# Design review of a nanobody against a HicB family antitoxin

The target was a type II toxin-antitoxin system HicB family antitoxin from Actinomycetota.

Target sequence, possibly a single domain: MNNYTAVCRRSGDWWAVTVPEVKGIHSQVRRLAEAETMAREAIALFLDVASDSFAVTVRPEVPDAEDVLDALRAR

Starting nanobody, numbered sequentially along the chain: EVQLVESGGGLVQPGGSLTLSCAASGFTFSTYTMAWYRQAPGKKRELVAFILPGGSTGYMDSVKGRFTISRDNAKNSVYLQMNSLRAEDTAVYYCAARRYGESRPSWGQGTLVTVSS

Predicted structure:
């Protein structure tokens, strides 16, 4: 059984959801609790597979501190 | 029975815009995930965009920022706004409907979009 990761980054009032193992998917949800369902639907639609034929792991992330520091320096 | 009827396809110049529509009937529209797929000649049908029952959306890299999917549950319709069209967007566009947990979507018959000078 394949395992996919739903990487979730906070963006304003939304969580941006991407799947590194399946490049090209960009989605968003209002609440982190919706991320698994969103990712599962996206993967099933993209790969044309049954939505229960794979595992999804949700990984919430914060912005990289180095990226934030770079943005402040450029200001 | 599930019925999906696409419309709005046509010939458009690169950089132009089109709005595709899909009228749905025969199922409880508000509980289905709706999606647009496209198939260019000689290529596999590929996912373009999708919208969950709750309104959350997803897009493929190739169209993100140019295409916008939306739905109107009162009209049982889903839409695809296509902006900044390119020659590689030329394809037959299909509306698709899928209930959560189902393995196969239901398909419309398609509407042709041609992007050419």
């Amino acid at each position: 059984m394949n395992n996919y990761t739903a990487v979730c980054r906070r963006s304003g009032d939304w969580w941006a959801v991407t799947v590194p193992e399946v490049k090209g998917i960009h989605s968003q949800v209002r609440r982190l609790a919706e991320a698994e369902t969103m990712a599962r639907e996206a993967i099933a639609l993209f790969l044309d597979v049954a939505s229960d034929s794979f595992a999804v792991t949700v990984r919430p992330e914060v912005p990289d501190a180095e990226d934030v520091l770079d943005a402040l320096r450029a200001r | 029975e599930v019925q999906l009827v696409e419309s709005g396809g046509g010939l458009v110049q690169p950089g132009g815009s089109l709005t595709l529509s899909c009228a749905a009937s025969g199922f409880t529209f508000s509980t289905y995930t709706m999606a647009w797929y496209r198939q260019a000649p000689g290529k596999k049908r590929e996912l373009v965009a999708f919208i969950l029952p709750g309104g959350s959306t997803g897009y493929m890299d190739s169209v993100k920022g140019r295409f916008t999917i939306s739905r109107d549950n009162a009209k049982n319709s889903v839409y695809l706004q296509m902006n900044s069209l390119r020659a590689e967007d030329t394809a037959v566009y299909y509306c698709a409907a899928r209930r959560y947990g189902e393995s196969r979507p239901s398909w419309g018959q398609g509407t042709l979009v041609t992007v050419s000078s």

Every structure and effect on binding reported here came from computation rather than experiment.

## S56N

The S56N candidate was predicted to grip the target more tightly than the starting design. In CDR2, the serine had only grazed target Q28, V29, E34 and M38. Asparagine packed against V29 and M38 and hydrogen-bonded to E34, suggesting that its longer side chain bridged a gap serine could not. This candidate became the current lead.

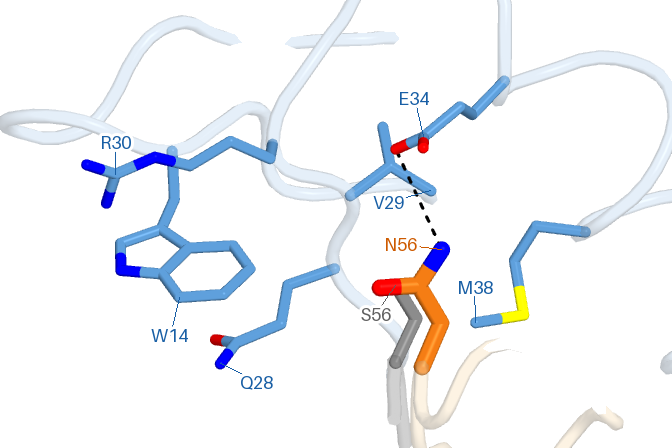
S56N near target V29, E34 and M38, with the old side chain in gray, the new one in orange and target residues in blue. Throughout, dashed lines are the polar contacts of just the one model drawn; the description keeps to bonds found in a majority of the models.

## G101S

The binder carrying G101S matched the current lead in predicted binding. The backbone of this CDR3 glycine had hydrogen-bonded to target S51, whereas serine only brushed A50, S51 and D52. That bond appeared dispensable, and the lead stayed unchanged.

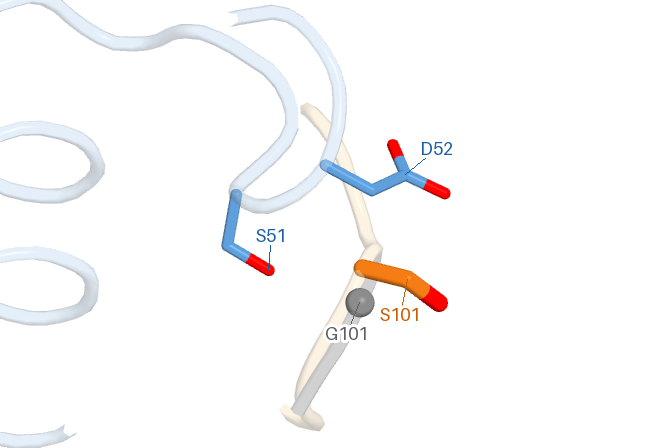
G101S beside target S51 and D52.

## L52W

The L52W candidate was predicted to bind far worse. The CDR2 leucine had rested against M38 and E41 on the target's helix. Tryptophan may have been too bulky there, but the complex could not be modelled reliably, leaving no contacts to confirm this. Leucine was retained.

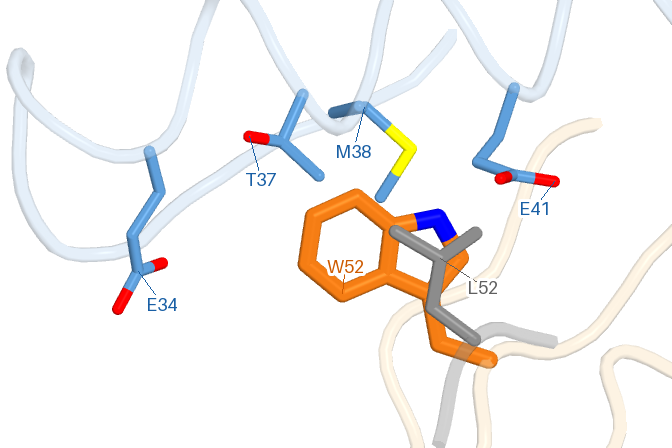
L52W with target E34, T37, M38 and E41.

## F50H and Y59Q

With F50H and Y59Q in CDR2, the modelled grip was looser. Histidine kept the phenylalanine's contacts with target M38, A42 and L45 but lost I25. Glutamine preserved the backbone pairing with target H26 and added hydrogen bonds to H26 and Q28. Binder T57 also gained bonds to target Q28, while binder M60 lost its packing against target G24, I25 and F46.

The added polar contacts apparently did not repay the lost hydrophobic packing, although neither mutation was tested alone. Both were dropped.

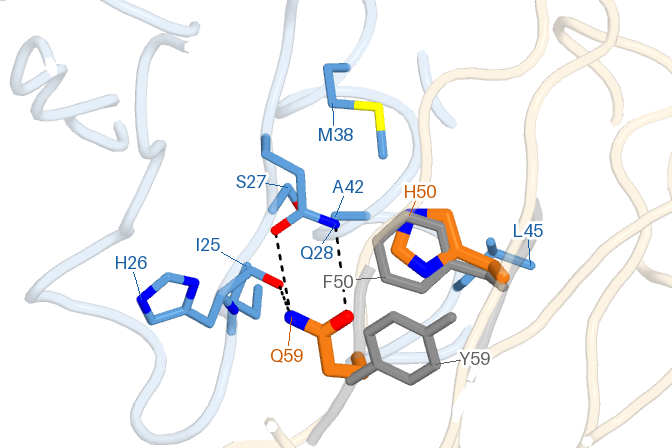
F50H and Y59Q with target I25, H26, Q28, M38, A42 and L45.

## G58A, Y59D and Y100F

The binder carrying G58A, Y59D and Y100F was computed to bind about as well as the current lead. In CDR2, alanine packed against target I25 and S27, where glycine had made little contact, and aspartate kept the backbone bond to target H26. In CDR3, phenylalanine lay against target R40 as tyrosine had. Binder F50 gained target E41, while binder N56 lost target M38. These exchanges may have balanced out, and none of the mutations was kept.

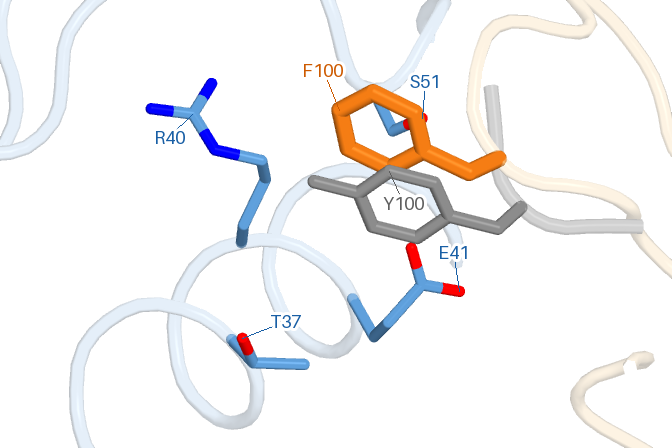
Y100F near target T37, R40, E41 and S51.

## L52Y and Y59M

Together, L52Y and Y59M made predicted binding far worse. No reliable model emerged to show what became of the leucine's packing on target M38 and E41, or of the backbone bond to target H26. The resemblance to L52W suggested that large aromatics fitted poorly at binder position 52, though Y59M could have contributed. Both were discarded.

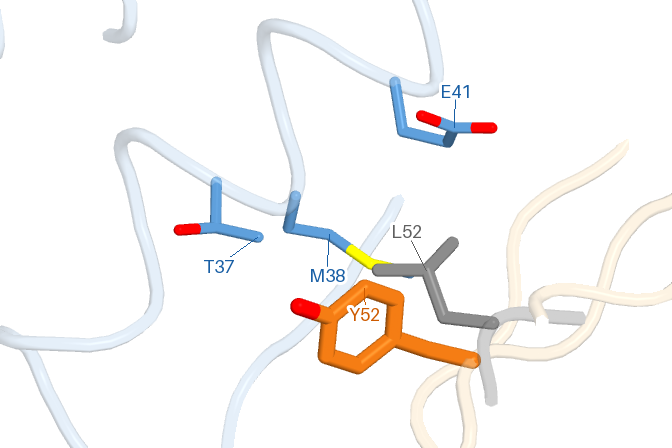
L52Y beside target T37, M38 and E41.

## S103P

The S103P candidate's predicted grip was essentially no tighter or looser. The CDR3 serine had packed against target A50, while proline only skimmed D48, V49 and A50. Binder Y100 gained contact with target D52, perhaps offsetting the loss. Serine stayed.

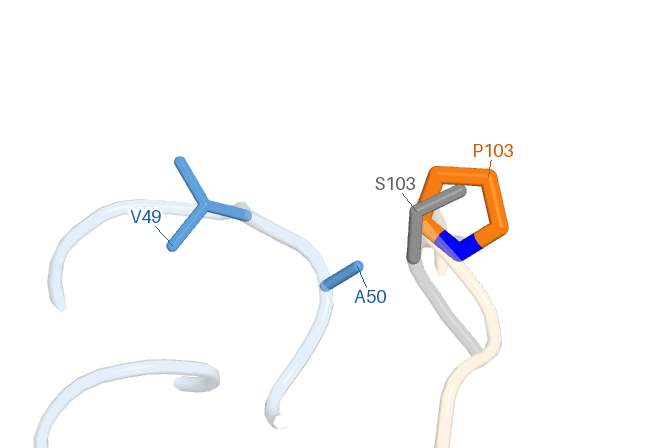
S103P near target V49 and A50.

## N56T

The binder carrying N56T fell far short of the current lead in predicted binding. Threonine gave up the hydrogen bond to target E34 and the packing against V29 and M38, making only glancing contacts. Binder F50 and M60 also lost target I25, although binder T57 gained a backbone bond to target S27. The short, branched side chain probably lacked the necessary reach, and asparagine was retained.

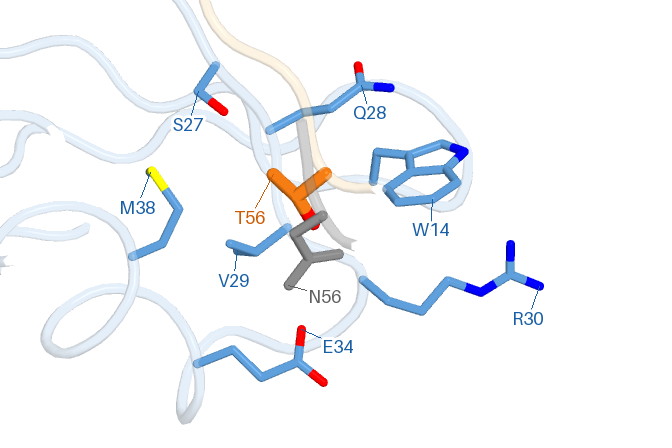
N56T with target S27, Q28, V29, E34 and M38.

## N56L and Y100W

The candidate with N56L and Y100W was expected to bind about the same. Leucine kept target V29 and M38 and replaced the hydrogen bond to E34 with packing. Tryptophan kept target R40 and added E41 and S51. Reach may therefore have mattered more than hydrogen bonding at binder position 56, unless the tryptophan masked a loss. Neither mutation was adopted.

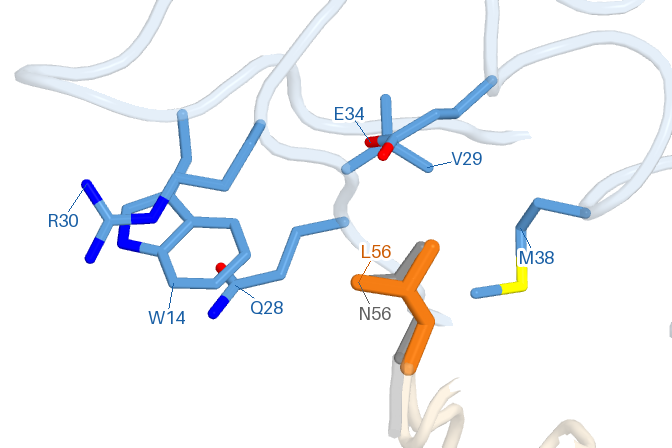
N56L beside target V29, E34 and M38.

## L52I, R98K and G101S

With L52I, R98K and G101S, the predicted grip was tighter. Isoleucine preserved the leucine's contacts with target M38 and E41. In CDR3, arginine had formed a salt bridge with target D48 and hydrogen bonds to the backbone of A44 and V49. Lysine gave these up, stayed against target L45, packed on A44 and hydrogen-bonded to S51.

Binder S101 lost the glycine's bond to target S51, but the backbone of binder Y100 now bonded to that residue. Framework L47 shifted from target L45 and F46 to I25. A better-seated CDR3 was a plausible explanation, though no single mutation could be credited. All three entered the current lead.

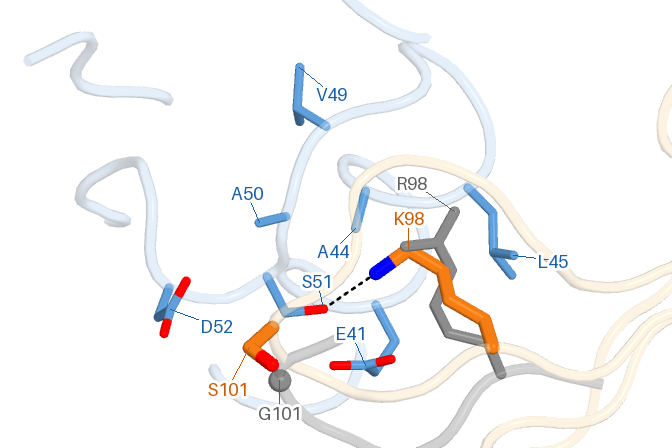
R98K and G101S with target A44, L45, V49, A50, S51 and D52.

## N56P and S101R

The binder carrying N56P and S101R was predicted to underperform the current lead. Proline retained target M38 but lost V29 and the bond to E34. Arginine, like the serine before it, scarcely met target A50 and D52. Binder L47 also lost target I25, and binder K98 its bond to target S51. The losses at binder position 56 echoed N56T and were a likely contributor. The pair was dropped.

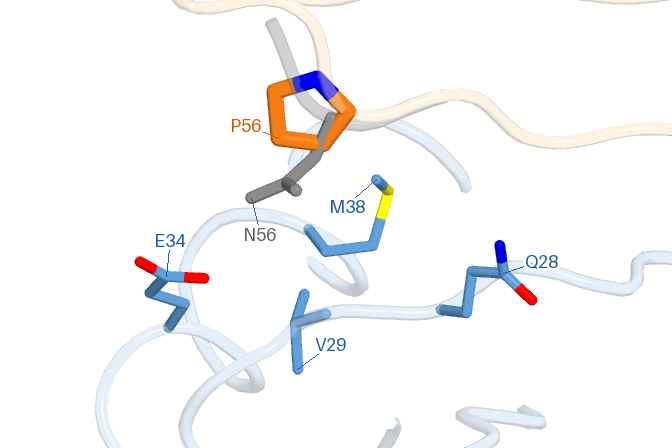
N56P near target Q28, V29, E34 and M38.

## G58M and S101K

The candidate with G58M and S101K was computed to bind far worse. Methionine packed against target I25, H26, S27 and A42, where glycine had hardly engaged, while lysine remained peripheral. However, binder L47 swung from target I25 back to L45 and F46, binder K98 lost target A44, and binder Y100 lost its backbone pairing with target S51. The methionine may have acted as a wedge, though its effect was not isolated. Neither mutation was kept.

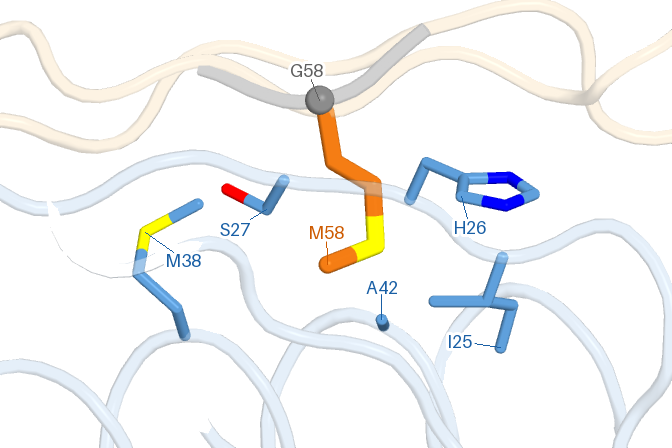
G58M with target I25, H26, S27 and A42.

## G58S and S103E

G58S with S103E loosened the modelled grip. The new serine hydrogen-bonded to target S27 and the H26 backbone, and glutamate preserved binder position 103's packing and backbone bond with target V49. Meanwhile, binder Y59 and D61 lost their backbone pairing with target H26 and G24, respectively. The serine hydroxyl may have competed with that pairing along the target's strand. The lead stayed unchanged.

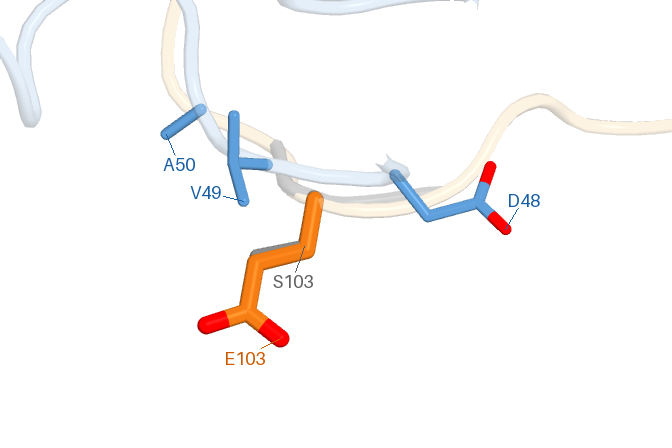
S103E beside target D48, V49 and A50.

## Y100F and S103D

The binder carrying Y100F and S103D trailed the current lead in predicted binding. Tyrosine had packed against target R40, S51 and D52, with backbone bonds to S51, whereas phenylalanine sat on T37 and E41. Aspartate lost the backbone bond to target V49 and lay against A50, close to the likewise negative D52. Charge repulsion may have displaced CDR3, since Y100F had been tolerated in an earlier combination. Both mutations were set aside.

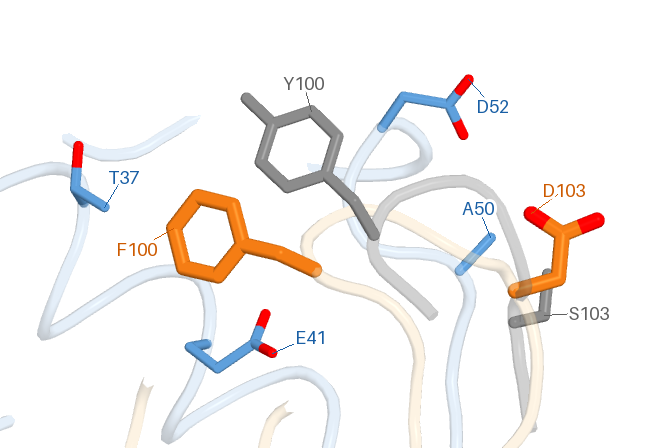
Y100F and S103D near target T37, E41, A50 and D52, with the old binder laid onto the new pose.

## R99G and P105N

The candidate with R99G and P105N was predicted to bind far better. Neither arginine nor glycine at binder position 99 made steady contact, and position 105 merely exchanged a faint contact with target D48 for one with L45. Nearby, binder K98 switched its hydrogen bond from target S51 to the V49 backbone, binder S101 bonded to target D52, and binder S103 lost its backbone bond to target V49.

These contacts did not explain so large a gain. Glycine's flexibility or the removal of proline's constraint might have let CDR3 settle more favorably. Both mutations joined the current lead.

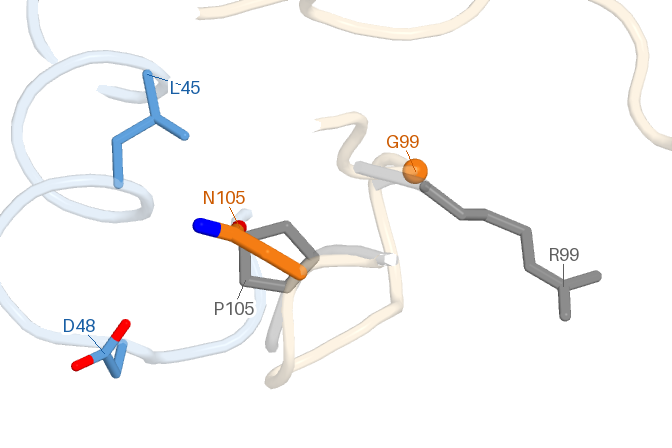
R99G and P105N with target L45 and D48.

## Y59H

The Y59H candidate's predicted grip was looser. Histidine retained the backbone bond to target H26 and added packing against it, while binder M60 gained target G24. The contacts offered no explanation for the decline, and tyrosine stayed.

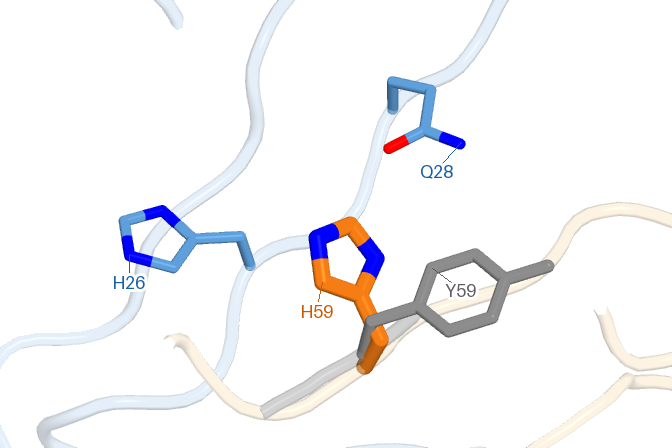
Y59H beside target H26 and Q28.

## T33M

The binder carrying T33M was predicted to underperform the current lead by a wide margin. The CDR1 threonine had packed against target L45, and methionine kept that contact while extending to E41. The longer side chain may have crowded its neighbors, although the contacts alone did not show why it fared so poorly. Threonine was retained.

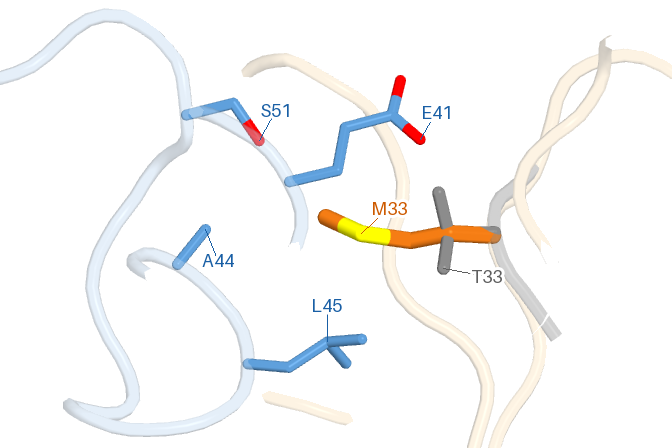
T33M near target E41, A44, L45 and S51.

## The design with L52I, S56N, R98K, R99G, G101S and P105N

The best design overall carried these six mutations. Its interface was modelled with confidence, and it was predicted to bind far better than the starting nanobody.

Final sequence: EVQLVESGGGLVQPGGSLTLSCAASGFTFSTYTMAWYRQAPGKKRELVAFIIPGGNTGYMDSVKGRFTISRDNAKNSVYLQMNSLRAEDTAVYYCAAKGYSESRNSWGQGTLVTVSS

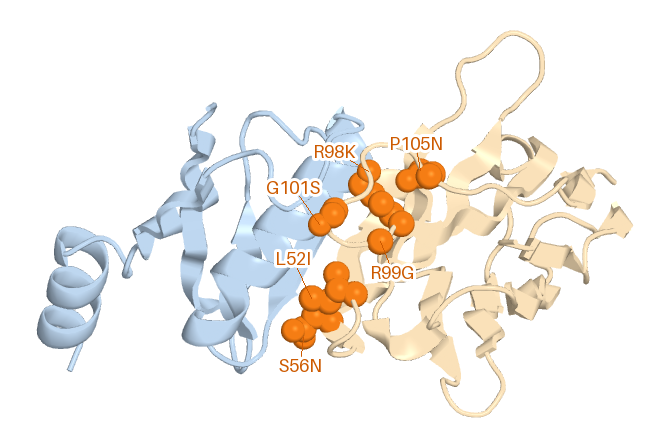
The whole final complex, with the target in pale blue, the binder in pale orange and side chains that differ from the start as orange spheres.

## What the predictions favored

The predictions favored closely fitted, largely hydrophobic packing on the target's helix. Binder F50 covered target M38, A42 and L45, while binder T33 and A35 lay against that same leucine and framework Y37 bonded to its backbone. Binder position 52 suited leucine or isoleucine. Position 56 suited a side chain that reached target V29 and E34, with asparagine the best supported.

Along the target's strand, the models favored backbone pairing from binder Y59 and D61 to target H26 and G24, with glycine or alanine at binder position 58. Framework L47 and K64 added packing on target I25 and H26. In CDR3, the preferred arrangement placed K98 against target A44 and L45, an aromatic Y100 against target R40 with backbone bonds to S51, and S101 and S103 against target D52 and V49. Binder G99 and N105 helped as a pair despite scant contact.

The predictions argued against large aromatics at binder position 52, methionine at 33, threonine at 56 and histidine at 59. Less certainly, because they appeared only in combinations, they disfavored histidine at 50, proline at 56, serine or methionine at 58, and aspartate at 103. Added contacts alone were a poor guide to predicted binding, especially when they came at the expense of existing packing or backbone pairing.